# An antibody against a FeoA-like domain

A leucine with two arginines nearby marks the site studied here. It belongs to the ferrous iron transporter FeoA-like domain-containing protein of Bacillota, and the binder is an antibody Fv. All structures and binding effects described here are computed, and none is measured.

Target sequence: MEQKMIPLSRVPEGRAARVVRLLTTGEMRRRLQDIGLIQGTKIECLQKSPAGDPVAYYVRGAVIALRSEDSDHIMVQYA

Starting antibody: VH: EVQLVQSGAEVKKPGESLKISCKGSGYNFTDYWLGWVRQMPGKGLEWMGIIGPGDSDTRYSPSFQGQVTISADKSISTAYLQWSSLKASDTAMYYCARLEVKSALSSYFDYWGQGTLVTVSS VL: QSVLTQPPSVSGAPGQRVTISCTGSSSNIGDDSDVHWYQQLPGTAPKLLIYGNNKRPSGVPDRFSGSKSGTSASLAITGLQSEDEADYYCQSWDSSTNSEVFGGGTKLTVL

Predicted starting complex, target first:
């Protein structure tokens, strides 16, 4: 059965998921693709800021910070 | 001003191919997803799929996966919907619409084309 | 057999208030997916009427309002006018099918 697609911003600390689709457009889309956020890429939620935003993610050996206005546009599925 | 202008009505026979178009103007075409919506005669709206900006990333409704092809040519700001072999049950009005994405859980069609009537009869 | 269920028809007299329901499930409206509404006047393309549950795009009068609670949403039209006679559709994301889904539509008749 196919797992439901959820926004990356819903992934809790310590959990990993796989990127299904970027809904971003323009420059932000290109930037996210350039750092490896493409279909099938594993992404792990490492830590949320005390205010809840931005959030640190582990992607392809690097730590990146994303705000919810971007992570809300990244569709993922749990393994 | 945002406009989506669709190709004209089509009258076809079963088994024929067809490609209809939707040309966007008044905005940067690659900044927005574009969707196709079917409305069978006397029936409601059905989401067929969307095509993404610049790189033609495409997602279909399960009901339409494998039944149609959605494509785009960004150099002329135009999206397409095509069938390789039409059936009588493909008779419907087909709308293109621009998709505003607020999040994965909130996307809506803010501008609509005028529709393309496709009639498939023997 | 729409994922989002709407009444097939509603009616009201000029000046009255009508509501149109949109009933979903835990896989769509109940999973915090926003509800959007469209008006389709006879012989025309659909037009965005309400987005993000309760927001009006420019040019939509404030007598149109939307709300969402639990697994359902509602469109309210006050001060009903003859030009409101149209078909109305709700729309939301559905995680069980990984699709955008429309309600079956509601025909509003102004008496």
């Amino acid at each position: 059965m196919e797992q439901k697609m959820i926004p990356l911003s819903r992934v809790p600390e310590g959990r990993a998921a796989r990127v299904v689709r970027l809904l971003t457009t323009g420059e932000m889309r290109r930037r996210l693709q350039d750092i490896g956020l493409i279909q099938g890429t594993k992404i792990e939620c490492l830590q949320k800021s005390p205010a809840g935003d931005p959030v640190a993610y582990y992607v392809r050996g690097a730590v990146i910070a994303l705000r919810s206005e971007d992570s809300d546009h990244i569709m993922v599925q749990y393994a | 001003e945002v406009q989506l202008v669709q190709s004209g009505a089509e009258v076809k026979k079963p088994g024929e191919s067809l490609k209809i178009s939707c040309k966007g103007s008044g905005y940067n075409f690659t900044d927005y997803w574009l969707g196709w919506v079917r409305q069978m005669p006397g029936k409601g709206l059905e989401w067929m799929g969307i095509i993404g900006p610049g790189d033609s990333d495409t997602r279909y409704s399960p009901s339409f996966q494998g039944q149609v092809t959605i494509s785009a040519d960004k150099s002329i700001s135009t999206a397409y919907l095509q069938w390789s072999s039409l059936k009588a049950s493909d008779t419907a009005m087909y709308y293109c619409a621009r998709l505003e994405v607020k999040s994965a859980l909130s996307s809506y069609f803010d501008y609509w084309g005028q529709g393309t009537l496709v009639t498939v009869s023997s | 057999q729409s994922v989002l269920t709407q009444p097939p028809s509603v009616s009201g007299a000029p000046g009255q208030r009508v509501t149109i329901s949109c009933t979903g499930s835990s896989s769509n409206i109940g999973d915090d997916s926003d509800v959007h509404w469209y008006q389709q006047l006879p012989g025309t393309a659909p037009k965005l009427l309400i987005y993000g549950n309760n927001k009006r795009p420019s040019g939509v009068p404030d007598r149109f309002s939307g709300s969402k609670s639990g697994t359902s949403a509602s469109l309210a039209i006050t001060g009903l006018q003859s030009e409101d006679e149209a078909d109305y559709y709700c729309q939301s994301w559905d995680s069980s099918t990984n699709s955008e889904v429309f309600g079956g539509g509601t025909k509003l008749t102004v008496l």

Numbering is sequential along each chain. Antibody residues carry the label VH or VL, and unlabelled residues are the target's.

At the start, VH Trp33 rests on that leucine, Leu23, while VH Asp57 pairs with Arg21 and Arg29. CDR-H3 runs past Asp72, His73 and Met75, and VL meets the target's N-terminal stretch. Each design adds swaps to the baseline, the best design so far, and they are carried forward only if the prediction improves.

## Around Thr25 and the arginines

Design 1 swaps VH Asp31 to Ser and VH Leu105 to Tyr. The aspartate's backbone hydrogen-bonds to Thr25, and the leucine lies against Pro7 and Arg10. The design is predicted to bind worse. Both new residues keep those contacts, but backbone hydrogen bonds from VH Thr58 to Arg21 and from VL Asp31 to Arg10 disappear. The larger tyrosine may shift the fit.

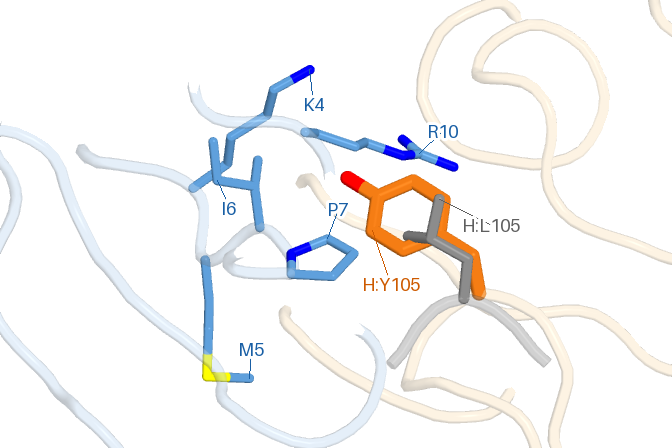
VH Leu105 to Tyr beside Pro7 and Arg10, with the old side chain gray, the new one orange and target residues blue. Only one of the repeated predictions is pictured each time, with dashes for its possible hydrogen bonds; the discussion ignores those that don't recur across predictions.

Design 2 swaps VH Arg59 to Ser and VH Ser107 to Gln. The arginine presses against Arg21, positive charge beside positive charge, while VH Ser107 has no lasting contact. By the model, binding becomes more likely, and this is the new baseline. VH Ser59 hydrogen-bonds to Arg21, and VH Gln107 only grazes Leu23. Trading repulsion for a hydrogen bond is a plausible reason, although the swaps are not tested separately.

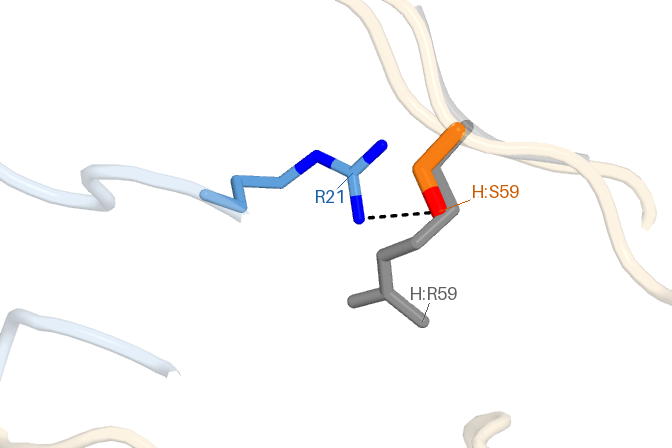
VH Arg59 to Ser, shown with Arg21.

Design 3 combines VH Val101 to Ile with VL Asp31 to Gly. The valine sits against Leu23 and His73, and the aspartate forms salt bridges with Lys4 and Arg10. Predicted binding is worse. Isoleucine reproduces the valine's contacts, but glycine cannot form salt bridges, and VH Ala104 parts from Met75. Either the missing charge or the added bulk could be responsible.

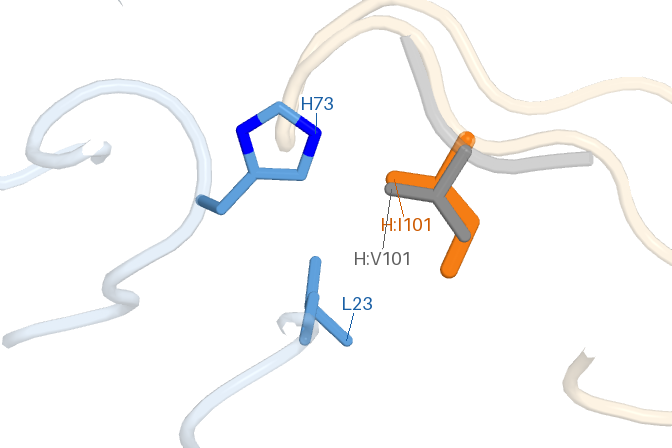
VH Val101 to Ile beside Leu23 and His73.

Design 4 swaps VH Asp31 to Ser and VH Ser59 to Arg, at positions that hydrogen-bond to Thr25 and Arg21 respectively. It is less likely to bind than the baseline, by the model. The backbone bond to Thr25 survives, while VH Arg59 again sets a like charge beside Arg21, which supports the repulsion argument.

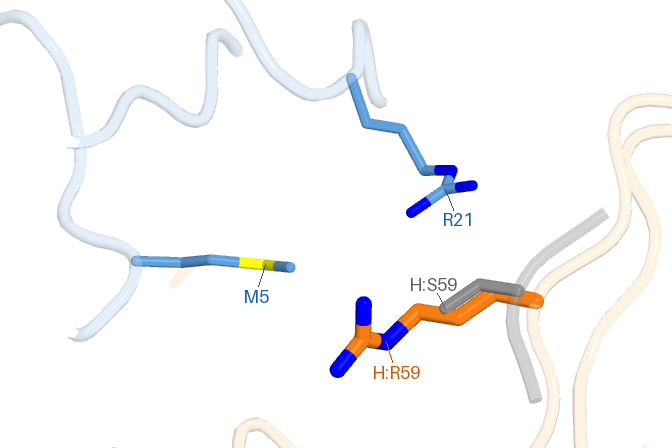
VH Ser59 to Arg, with Met5 and Arg21.

## Leu23, Asp72 and the N-terminal stretch

In design 5 the swaps are VH Trp33 to His and VL Asn98 to Ile. The tryptophan covers Arg21 and Leu23 and hydrogen-bonds to the Leu23 backbone. The asparagine bonds to the backbone of Gln3 and Met5. This design is predicted to bind far worse. Histidine still touches Leu23 and isoleucine touches Met5, but those hydrogen bonds are gone. Packing alone probably cannot satisfy these polar backbone groups.

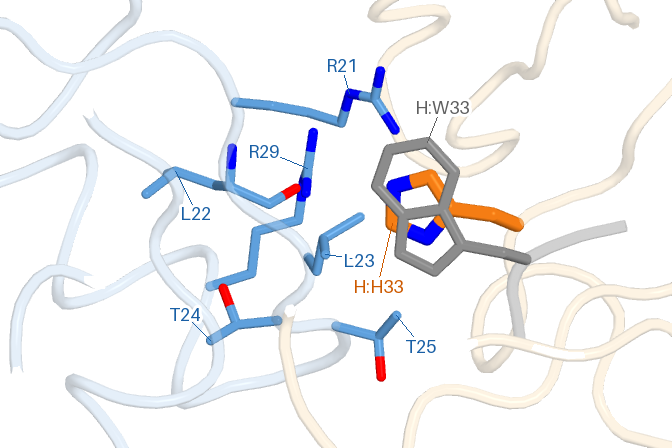
VH Trp33 to His, with Arg21 through Thr25 and Arg29.

Design 6 pairs VH Tyr32 to His with VL Asp31 to Gly. The tyrosine brushes Thr25, and the aspartate engages Lys4 and Arg10. The model makes binding less likely. Histidine stays as peripheral as tyrosine, whereas glycine gives up the salt bridges, and VH Ser59 and VL Asn98 lose their hydrogen bonds. Together with design 3, this suggests that the basic patch favors an acidic partner.

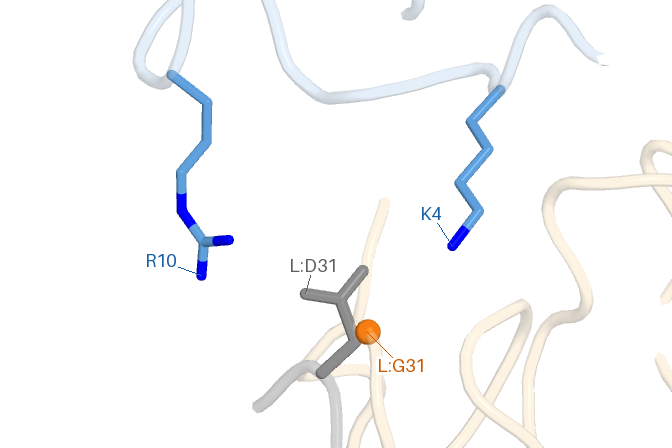
VL Asp31 to Gly beside Lys4 and Arg10.

Design 7 swaps VH Leu99 to Arg and VH Ala104 to Pro. The leucine makes no consistent contact. The alanine nestles against Pro7 and Met75, its backbone hydrogen-bonded to that of Asp72. Predicted binding is far worse, and the complex cannot be placed reliably, so contacts offer no explanation. Proline lacks a backbone NH and may disrupt the pairing with Asp72, while arginine may disturb the loop's base.

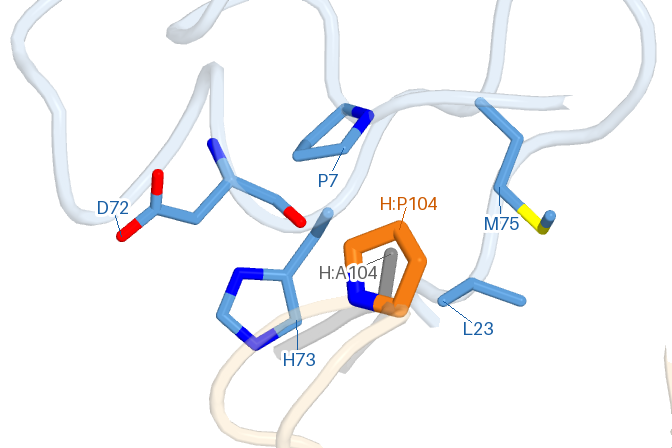
VH Ala104 to Pro, with Pro7, Asp72 and Met75 among the residues drawn.

## The VH loops and their neighbors

Design 8 swaps VH Gly52 to Phe and VH Ser56 to Gly. Neither old residue holds a contact with the target. The result is predicted to bind better and becomes the baseline. The new ring lies against Thr25 and Arg29, although VH Asp31 loses its bond to Thr25 and VH Trp33 leaves Arg21. Phenylalanine probably fills unused space, and aromatic rings suit arginine's flat, charged end. VH Gly56 makes no lasting contact but may help the loop turn.

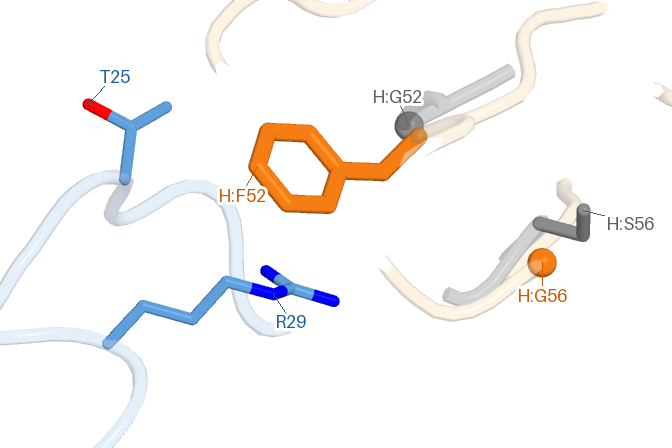
VH Gly52 to Phe and VH Ser56 to Gly, with Thr25 and Arg29.

Design 9 takes VH Trp33 to Phe and VH Phe52 to Ile. The old rings meet Leu23 and the Thr25–Arg29 surface, respectively. By the model, it is far less likely to bind. VH Phe33 touches Leu23 and Thr25 but has no ring NH to offer the Leu23 backbone, and VH Ile52 reaches only Arg29. Both losses may matter.

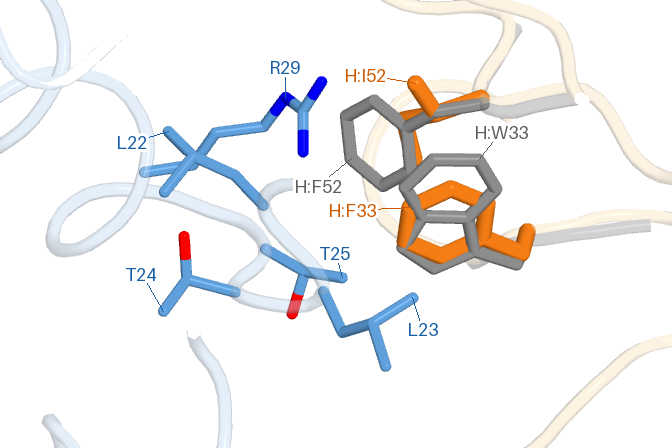
VH Trp33 to Phe and VH Phe52 to Ile, with Leu22 through Thr25 and Arg29.

Design 10 joins VH Trp33 to Phe with VH Ala104 to Pro, replacing residues that hydrogen-bond to the backbone at Leu23 and Asp72. It is predicted to bind far worse. No dependable arrangement emerges, so the loss of those bonds is only a chemical inference.

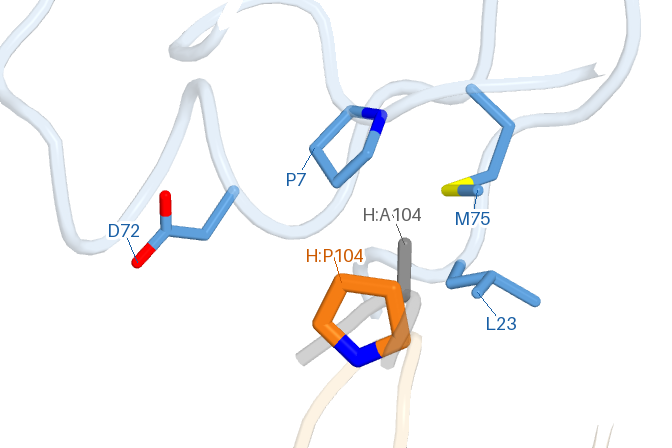
VH Ala104 to Pro amid Pro7, Leu23, Asp72 and Met75.

Design 11 swaps VH Asp31 to Asn and VH Ser59 to Arg. The aspartate now only skims Thr25, and the serine bonds to Arg21. Binding is far less likely, by the model. The structure is too uncertain to read, though renewed repulsion at Arg21 would fit designs 2 and 4.

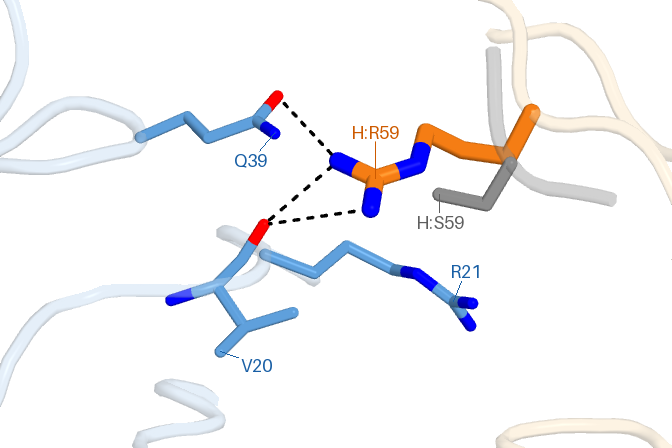
VH Ser59 to Arg, with Val20, Arg21 and Gln39.

Design 12 swaps VH Phe52 to Asp, where the ring meets Thr25 and Arg29, and VL Ser95 to Ala, where serine touches Lys4. The prediction is far worse binding. VH Asp52 gains a salt bridge with Arg29 but loses Thr25. Alanine keeps the Lys4 contact, while hydrogen bonds from VH Lys102 to His73 and from VL Asn98 to Gln3 vanish. Since VH Asp55 and VH Asp57 already serve Arg29, more charge may be worth less than a broad ring.

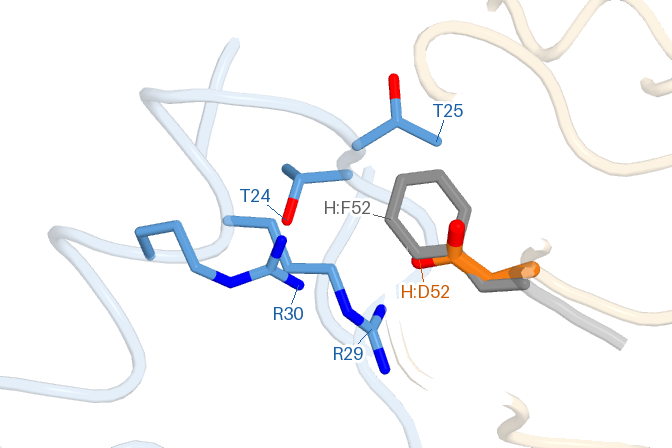
VH Phe52 to Asp, with Thr24, Thr25, Arg29 and Arg30.

Design 13 combines VH Ser59 to Arg with VH Gln107 to Thr. The serine bonds to Arg21, and the glutamine grazes Leu23. This pair is predicted to bind far worse. Arginine lies against Arg21 without the hydrogen bond, threonine makes no stable contact, and VH Trp33 loses its bond to Leu23. A new salt bridge from VL Asp32 to Arg10 apparently does not compensate.

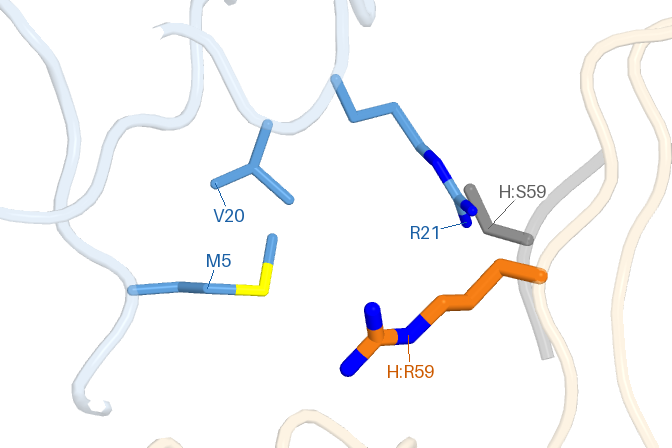
VH Ser59 to Arg beside Met5, Val20 and Arg21.

## The CDR-H1 rim and the Met75 patch

Design 14 swaps VH Tyr32 to His and VL Ser99 to Asp. Neither old residue touches the target consistently in the baseline. The design is more likely to bind, by the model, and becomes the baseline. The new residues make no lasting contact either, but VH Asp31 gains a hydrogen bond to the Gly26 backbone. The effect may be indirect, and the contacts do not reveal which swap causes it.

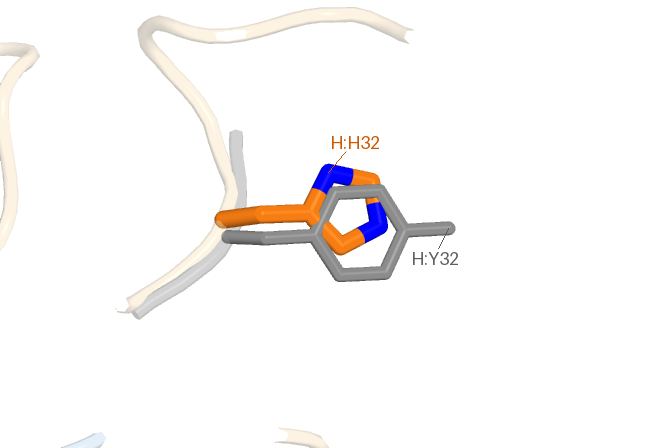
VH Tyr32 to His, with no target residue near enough to draw.

Design 15 swaps VH Asp31 to Ala and VH Ala104 to Leu. The aspartate bonds to Gly26, and the alanine fits against Pro7 and Met75. Predicted binding is far worse. The Gly26 bond goes. Leucine keeps the alanine's contacts and adds Met5 and Ile6, but VL Trp93 leaves Met75 and VH Lys102 loses its bond to His73. A larger side chain may gain contacts at its neighbors' expense.

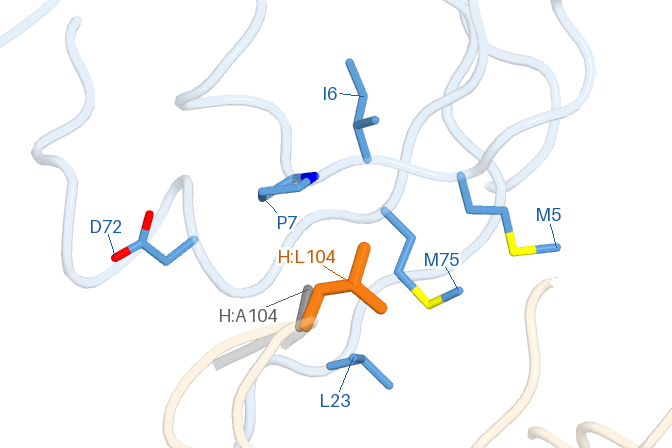
VH Ala104 to Leu, with Met5, Ile6, Pro7, Leu23, Asp72 and Met75.

## The whole interface

Design 14 is the best overall and is predicted to bind far better than the start, with a confidently modelled interface. It carries VH Tyr32 to His, VH Gly52 to Phe, VH Ser56 to Gly, VH Arg59 to Ser, VH Ser107 to Gln and VL Ser99 to Asp.

Its sequence: VH: EVQLVQSGAEVKKPGESLKISCKGSGYNFTDHWLGWVRQMPGKGLEWMGIIFPGDGDTSYSPSFQGQVTISADKSISTAYLQWSSLKASDTAMYYCARLEVKSALSQYFDYWGQGTLVTVSS VL: QSVLTQPPSVSGAPGQRVTISCTGSSSNIGDDSDVHWYQQLPGTAPKLLIYGNNKRPSGVPDRFSGSKSGTSASLAITGLQSEDEADYYCQSWDSSTNDEVFGGGTKLTVL

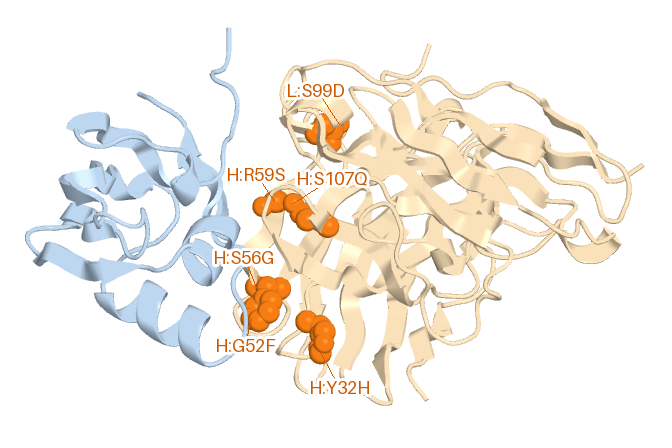
The final complex, with the target pale blue, the antibody pale orange and side chains that differ from the start as orange spheres.

Because every swap comes paired with another, preferences at single positions are inferences. The predictions favor hydrogen bonds to the target's backbone, from VH Trp33 at Leu23, the small VH Ala104 at Asp72, VL Asn98 at Gln3 and Met5, and VH Asp31 at Gly26. Nonpolar packing by VH Val101 and VL Trp93 accompanies them.

Each target arginine has its own preferred partner. Arg21 suits a small, polar residue at VH 59, Arg29 an aromatic ring at VH 52 beside the existing aspartates, and Arg10 an acid at VL 31. The predictions argue against arginine at VH 59, proline or bulk at VH 104, smaller rings at VH 33, and removing the charge at VL 31.